# Mutating a minibinder against 2-C-methyl-D-erythritol 4-phosphate cytidylyltransferase

The target is 2-C-methyl-D-erythritol 4-phosphate cytidylyltransferase from Bacillaceae, an enzyme of isoprenoid precursor synthesis. The site spans helices and loops, with hydrophobic side chains bordered by charged and polar ones.

Target sequence: MHYQAIVLAAGQGKRMQAGHNKQFLTIGQKPLIVHTLNVFDQDPWCASITLVVSKSDRELMQQLLAAQKWTKPINLTEGGSERQESVLMGLEALPDKSGIIFIHDGARPFVTIERLHALAEACLEHRGAILAVPVTDTIKLRRGNRLETMDRGLLWAAQTPQAFDYQLIYDAHVSAKVDGVLGTDDASLVERLDQDVFIVEGSYDNMKLTTPEDLYKAEAFLNGK

Starting binder, 63 residues: DEEELINKFYVVKYIFYEFVKQGNYDKAEKLIKKYIKKFEKEGLDEEYIEVLKNLLKFVQSLK

Modelled complex:
């Protein structure tokens, strides 16, 4: 069983507002992105890593990669103005344009190899699968002046990696680009093609680190391990 | 943005120490010289620049 990983570290897209770009954060005296890359580098099922960065960060990221020995091939490529464009550029930069492709946020350093393997097996059976966790908060849908409480027993919070057969995800991205559609994740683009996406239960520990408060949680998690 | 520059400063420090651990003193020195100049141009606060200058002296003493 093998997959190829696309790791997204291209920073802010056009939809990001006043938030700070946190891709160069350090936790446990190690850059966040190194924590994330080590998960895939240590996974026997990972055949290669394609790291997608912004043009302005390419040089520093090259130095960061050169400062460590990696067991997997790591291909560095430049992303676009939006996450969706960066994923497509990562897909086009893959060394092998076939098989199972994982698309992963560089800001999620705590995904486990056990969850990666479950995801790969589900993707082999279903052609598309994502990590997700049950929603725990009450969710309100606001329609103008009205609120509706959602049935949270039916709701899942999507995480990454999101795993797809190469041709399926490539076609989904090309279709979205042609139609001028922006999705919030890769699964939504596959769903547009009336293809089902299977849920593999992730972990609440598989957090995306985007705020200063997230850093405190990440440090506590590392110290408690 | 100042927070971004500080974040990059810590990444540069990490890279520097990794090169030093490997005995790659020329790479460590070249990195630090480059980023002292770059961070000065970009307006990183002097306290961070002084740390990098001290790292430069340190690696130069190892050669």
């Amino acid at each position: 069983m093998h997959y190829q990983a696309i790791v997204l570290a291209a920073g802010q897209g056009k939809r990001m507002q006043a938030g700070h770009n946190k891709q160069f954060l350090t936790i446990g005296q190690k850059p966040l992105i190194v924590h994330t890359l080590n998960v895939f580098d240590q996974d026997p099922w990972c055949a290669s890593i394609t790291l997608v960065v912004s043009k302005s960060d390419r040089e520093l990221m090259q130095q960061l990669l050169a400062a460590q020995k990696w067991t997997k091939p790591i291909n560095l490529t430049e992303g676009g103005s939006e996450r969706q464009e960066s994923v497509l550029m990562g897909l086009e930069a893959l060394p092998d344009k076939s098989g199972i492709i994982f698309i992963h946020d560089g800001a999620r350093p705590f995904v486990t190899i056990e969850r990666l393997h479950a995801l790969a097996e589900a993707c082999l059976e279903h052609r598309g699968a994502i990590l997700a966790v049950p929603v725990t908060d009450t969710i309100k849908l606001r329609r103008g002046n009205r609120l509706e409480t959602m049935d949270r027993g039916l709701l899942w919070a999507a995480q990454t990696p999101q795993a797809f057969d190469y041709q399926l995800i490539y076609d989904a991205h090309v279709s979205a680009k042609v139609d001028g559609v922006l999705g919030t994740d890769d699964a939504s683009l596959v769903e547009r093609l009336d293809q089902d996406v299977f849920i593999v239960e992730g972990s609440y520990d598989n957090m995306k680190l985007t705020t200063p408060e997230d850093l405190y949680k990440a440090e506590a998690f590392l110290n408690g391990k | 943005d100042e927070e971004e520059l500080i974040n990059k400063f810590y990444v540069v420090k990490y890279i520097f120490y990794e090169f030093v651990k490997q005995g790659n003193y020329d790479k460590a020195e070249k990195l630090i010289k480059k980023y002292i100049k770059k961070f000065e141009k970009e307006g990183l606060d002097e306290e961070y620049i002084e740390v990098l200058k001290n790292l430069l002296k340190f690696v130069q003493s190892l050669k």

The binder's first helix lies across target Phe24, Pro31, Leu60, Leu64 and Ala67, while its second meets target Glu59, Leu60 and Gln63. All structures and effects here are computed predictions, with nothing measured in a laboratory. Each round mutates the current lead, the best design so far.

## Round 1: K8Y, Y10N, I15E and E18D

Together, K8Y, Y10N, I15E and E18D score far below the starting design, which remains the current lead. The variant cannot be placed reliably. Replacing binder Lys8 removes the charge that pairs with target Asp57, and I15E puts an acid where isoleucine lay against target Gln63, Leu64 and Ala67. Either could be costly, but their effects are not separated.

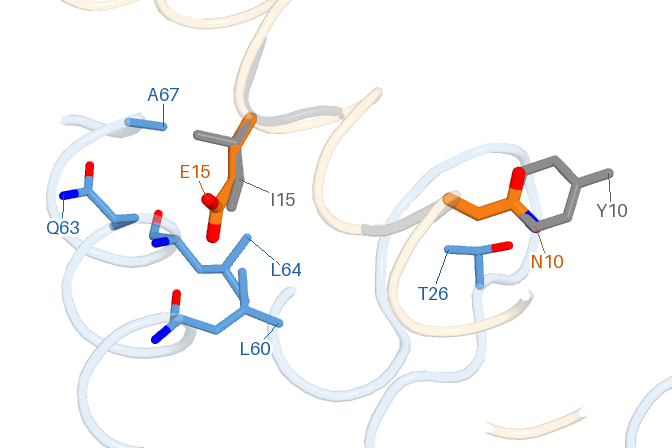
I15E and Y10N overlaid on the earlier pose near target Thr26, Gln63, Leu64 and Ala67, with old side chains gray, new ones orange and target residues blue. Dashes in these pictures mark polar contacts in a single prediction; the description keeps to bonds found in a majority of the models.

## Round 2: Y35F and E47K

The pair Y35F and E47K is predicted to be beneficial and is carried forward. On the binder's second helix, Phe35 keeps the tyrosine's contact with target Leu60, and shedding the hydroxyl may suit that nonpolar neighbor. Position 47, on the third helix, has no lasting target contact with either side chain, though it could contribute indirectly.

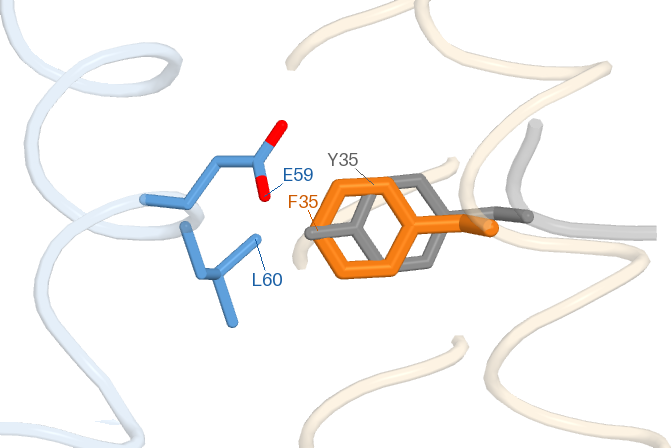
Y35F beside target Glu59 and Leu60.

## Round 3: E4D

For E4D, the predicted effect is strongly negative, and the current lead stands. Binder Glu4, early in the first helix, rests against target Asn21 and near the like-charged Asp57. The shorter aspartate only grazes Asn21, a small change that hardly explains so large a drop.

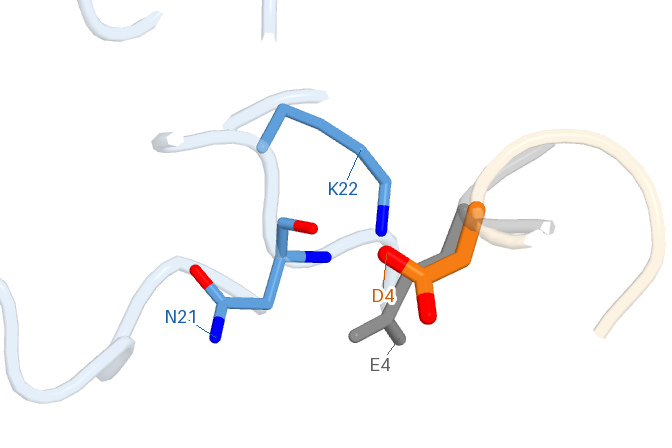
E4D near target Asn21 and Lys22.

## Round 4: V11R and E18L

V11R with E18L is expected to hurt greatly, and both are discarded. No dependable binding mode emerges. Binder Val11 nestles among target Phe24, Pro31 and Leu60, where a long, charged arginine probably fits poorly. Binder Glu18 only brushes target Ala67, but its replacement may share the blame.

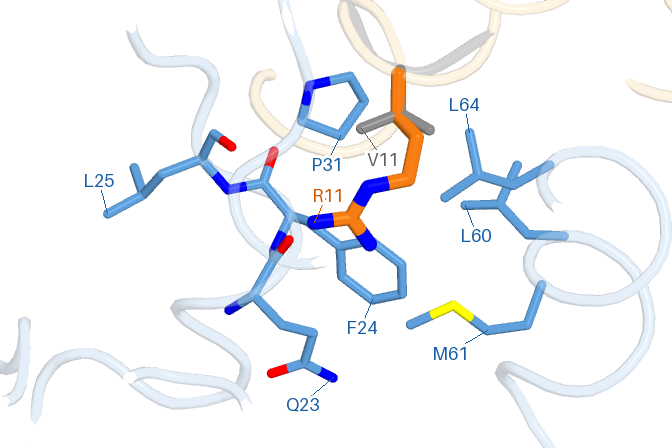
V11R superimposed on the earlier pose, among target Phe24, Pro31, Leu60 and Leu64.

## Round 5: D1S, E4D, Y10N and K34V

The variant with D1S, E4D, Y10N and K34V scores above the current lead and replaces it. The new residues make only glancing contacts: Ser1 with target Gly19, Asp4 with Gly19 through Asn21, Asn10 with Thr26, and Val34 with Glu59. Binder Lys38 takes over the salt bridge to target Glu59 from Lys34, and binder Tyr14 now leans on target Gln68. E4D scores poorly alone, so its companions apparently offset or alter its effect.

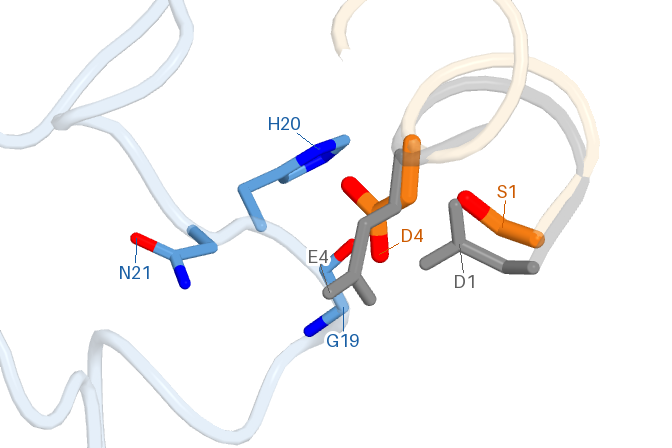
E4D and D1S alongside target Gly19, His20 and Asn21.

## Round 6: S1E

S1E is far inferior by the score and is dropped. At the binder's N-terminus, serine lightly touches target Gly19, whereas glutamate skims Ala18 through His20. Binder Asp4 even gains a hydrogen bond to the backbone of target Asn21, so the contacts do not account for the decline.

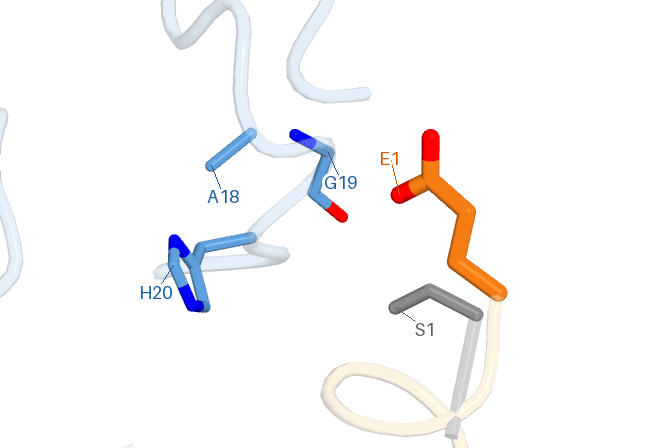
S1E next to target Ala18, Gly19 and His20.

## Round 7: E2L and V12T

E2L and V12T together are expected to help, and both join the current lead. Binder position 2 stays off the interface, while Thr12, like the valine, just reaches target Leu60. Binder Ile15 gains packing against Leu60, perhaps through a small adjustment of the first helix, but neither mutation can be credited alone.

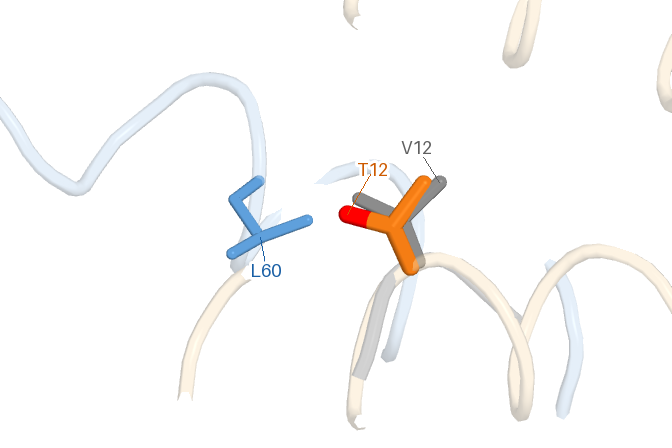
V12T beside target Leu60.

## Round 8: V11A

The predicted effect of V11A is positive, making it the current lead. Binder Val11 contacts target Phe24, Pro31, Leu60 and Leu64, and alanine retains only Phe24. However, binder Ser1 now settles against target Ala18, and binder Glu3 gains a salt bridge with target Lys22. A smaller side chain may let the whole helix seat better, outweighing the local loss.

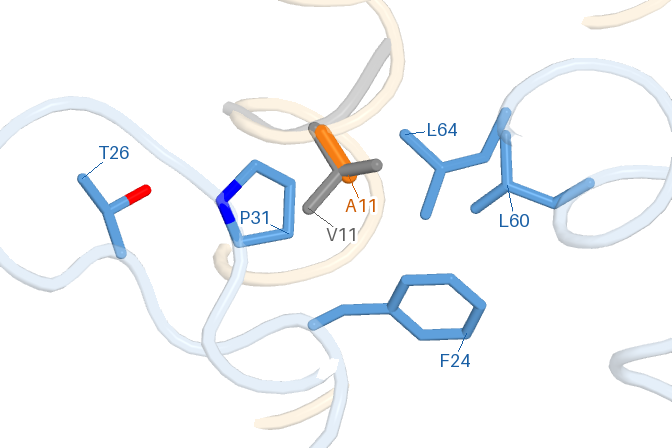
V11A among target Phe24, Thr26, Pro31, Leu60 and Leu64.

## Round 9: E3R and F35V

Combining E3R and F35V is predicted to be highly deleterious, so neither is kept. Binder Arg3 cannot form the salt bridge to target Lys22, and Val35 loses the ring's contacts with target Glu59 and Leu60. The binder shifts, also separating its Ser1 from target Ala18 and its Lys38 from Glu59. Both charge reversal and lost bulk are plausible causes.

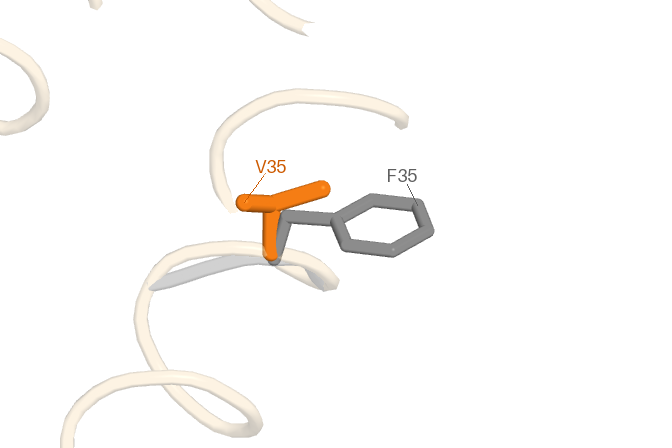
F35V, with the old binder overlaid on the new pose and no target residue near enough to draw.

## Round 10: I32L

I32L is predicted to be neutral, leaving the current lead unchanged. Neither side chain at this position on the binder's second helix consistently meets the target, and the two are chemically similar. Binder Asp4 picks up contact with target Gly19 without evident benefit.

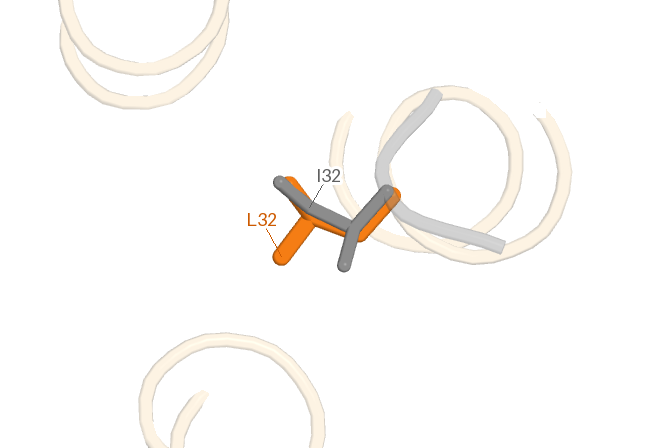
I32L, with no target residue within drawing range.

## Round 11: N7I and L31K

With N7I and L31K, the design scores far below the current lead and is set aside. Its placement becomes uncertain. In the current lead, binder Asn7 lies against target Phe24 and Leu25, and binder Leu31 against Gln63. Branching at position 7 could crowd the target loop, or a charge at 31 could upset the second helix's packing.

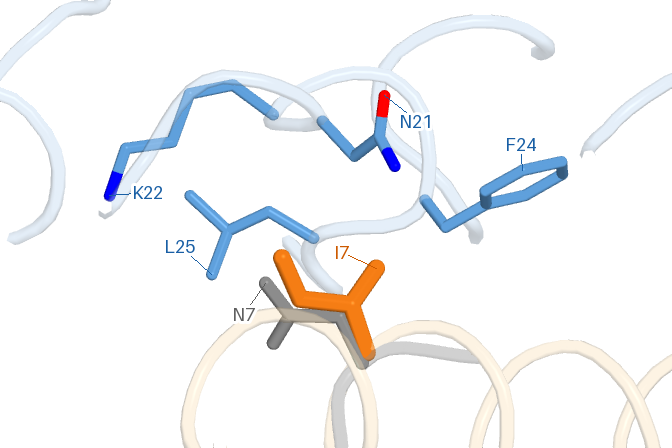
N7I mapped onto the earlier pose, near target Asn21, Lys22, Phe24 and Leu25.

## Round 12: E18M

E18M is inferior by the score and is not retained. Binder Glu18 sits at the fringe of target Ala67 and Gln68, whereas methionine makes fuller contact with Ala67. Meanwhile, binder Tyr14 loses its hydrogen bond to Gln68, and binder Ser1 its packing with target Ala18. The added hydrophobic contact seems not to repay those losses.

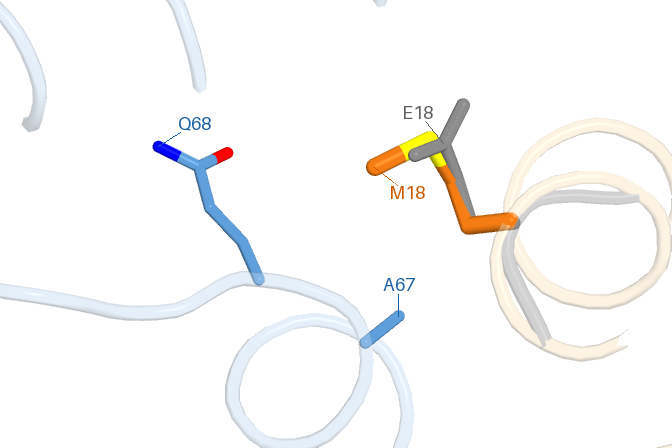
E18M beside target Ala67 and Gln68.

## Round 13: D4E, Y14I, I15A and V34K

The set D4E, Y14I, I15A and V34K is expected to hurt severely and is rejected. No reliable complex is predicted. D4E and V34K restore starting residues, while the others shrink central side chains. Binder Tyr14 covers target Lys30, Pro31 and Leu64 and hydrogen-bonds to Gln68, and binder Ile15 covers Leu60, Gln63 and Leu64. Trimming these two is the likelier cause, though unproven.

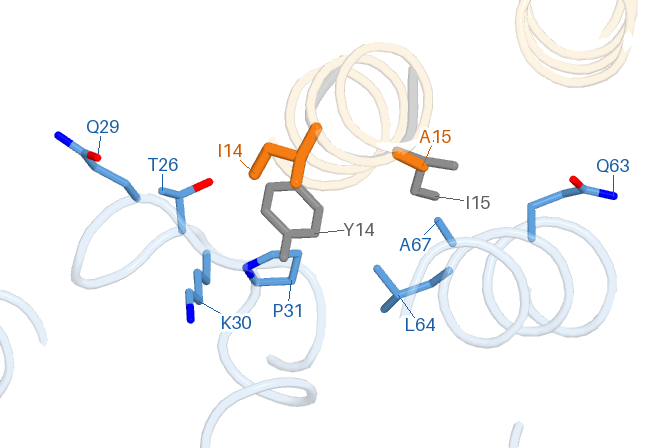
Y14I and I15A laid onto the earlier pose, facing target Lys30, Pro31, Gln63 and Leu64.

## Round 14: N7I and E18Q

For N7I plus E18Q, the predicted effect is sharply negative, and the current lead holds. Binder Ile7 keeps the contacts with target Phe24 and Leu25, and binder Gln18 engages Ala67 more fully. Elsewhere, binder Ser1 and Lys8 lose their packing with target Ala18 and Phe24, respectively, and binder Tyr14 loses its hydrogen bond to Gln68. Preserving local contacts does not guarantee that the rest survive.

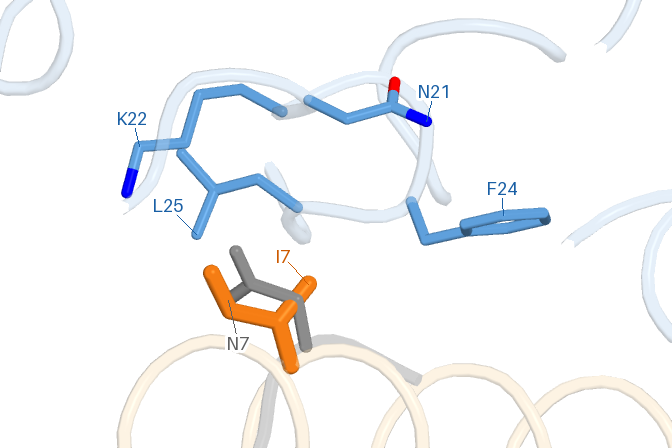
N7I near target Asn21, Lys22, Phe24 and Leu25.

## Round 15: E18M and E46Q

E18M paired with E46Q scores far below the current lead and is not adopted. As in round 12, binder Met18 meets target Ala67, while Ser1's packing and Tyr14's hydrogen bond disappear. Binder position 46, on the third helix, remains off the interface, so the contacts leave the steeper fall unexplained.

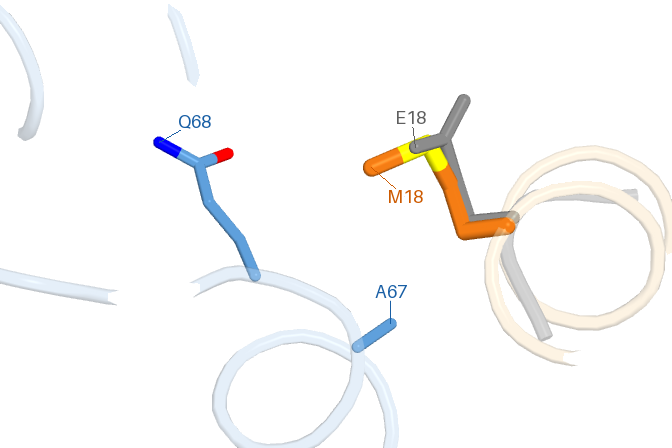
E18M with target Ala67 and Gln68.

## Round 16: S1N, A11K, Q22R and L31M

Jointly, S1N, A11K, Q22R and L31M are predicted to be strongly deleterious, and none is kept. The variant has no trustworthy placement. The replaced residues contact target Ala18, Phe24, the Ala67 backbone and Gln63, respectively. Binder Lys11 is a natural suspect because, like arginine in round 4, it brings length and charge to a hydrophobic patch.

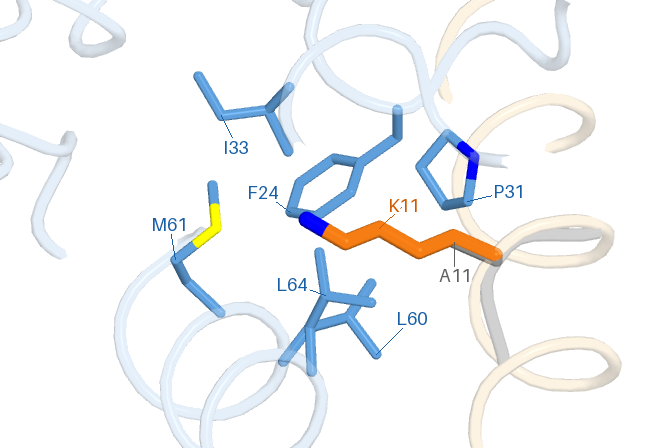
A11K overlaid on the earlier pose, among target Phe24, Pro31, Leu60 and Leu64.

## Round 17: F19S

By the score, F19S is greatly inferior, so phenylalanine stays. Late in the binder's first helix, Phe19 covers target Ala66 and Ala67, whereas serine makes no lasting contact. Binder Ile15 gains contact with Ala67, but this apparently cannot replace a broad ring over two small nonpolar residues.

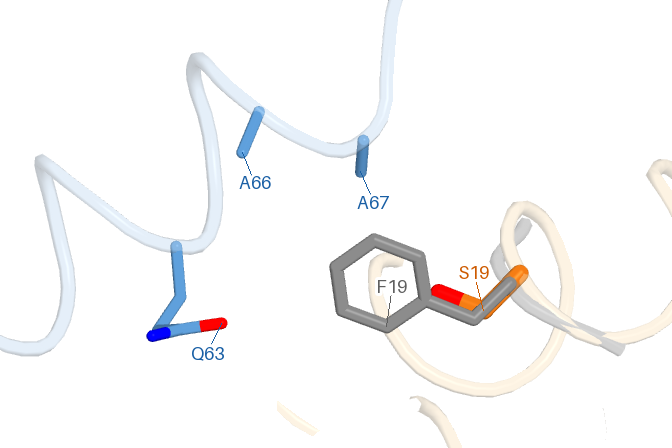
F19S near target Gln63, Ala66 and Ala67.

## Round 18: S1D and L55N

S1D with L55N is expected to hurt substantially, and the current lead is retained. The variant cannot be positioned with confidence. Binder Ser1 rests on target Ala18, but aspartate here still allows a defined interface in the starting design. Binder Leu55, on the third helix, has no stable target contact, so a polar replacement might instead disturb the binder's fold.

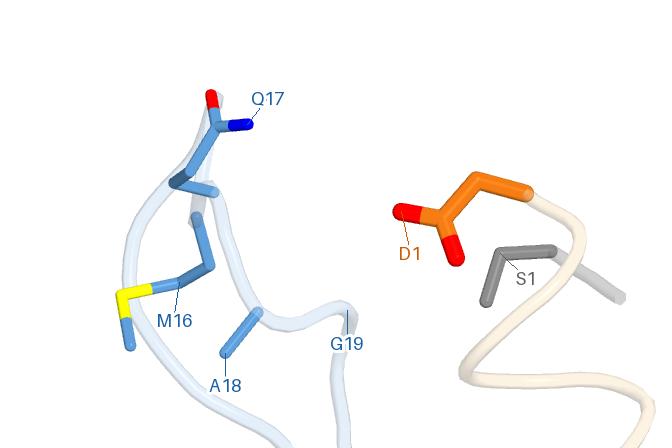
S1D superimposed on the earlier pose, beside target Met16, Gln17, Ala18 and Gly19.

## The final design

The best design comes from round 8 and carries D1S, E2L, E4D, Y10N, V11A, V12T, K34V, Y35F and E47K. It scores far above the start, and its interface is predicted with confidence.

Final sequence: SLEDLINKFNATKYIFYEFVKQGNYDKAEKLIKVFIKKFEKEGLDEKYIEVLKNLLKFVQSLK

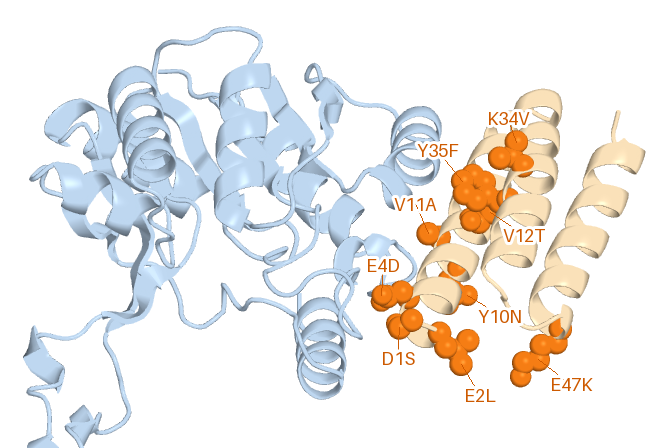
The final complex, with the target pale blue, the binder pale orange and side chains that differ from the start as orange spheres.

## What this target wants from a binder

The predictions favor a first helix with a small residue at position 11, facing target Phe24, followed by larger hydrophobic ones. Binder Tyr14 spans target Lys30, Pro31 and Leu64 and hydrogen-bonds to Gln68, Ile15 meets Leu60 and Leu64, and Phe19 covers Ala66 and Ala67. On the second helix, binder Leu31 and Phe35 add nonpolar bulk against target Gln63 and Leu60. Of these, only Ala11 and Phe19 are supported by single mutations.

Around that center, the favored design matches charges: binder Glu3 with target Lys22, Lys8 with Asp57, and Lys38 with Glu59. Neutral polar residues complete the interface, with binder Ser1 at target Ala18, Asn7 at Phe24 and Leu25, and Gln22 at the backbone of Ala67.

The predictions disfavor glutamate at binder position 1, methionine at 18 and serine at 19. With less certainty, since these changes occur only in combinations, they also argue against long charged residues at 11, charge reversal at 3, isoleucine at 7, and small aliphatic replacements at 14, 15 or 35.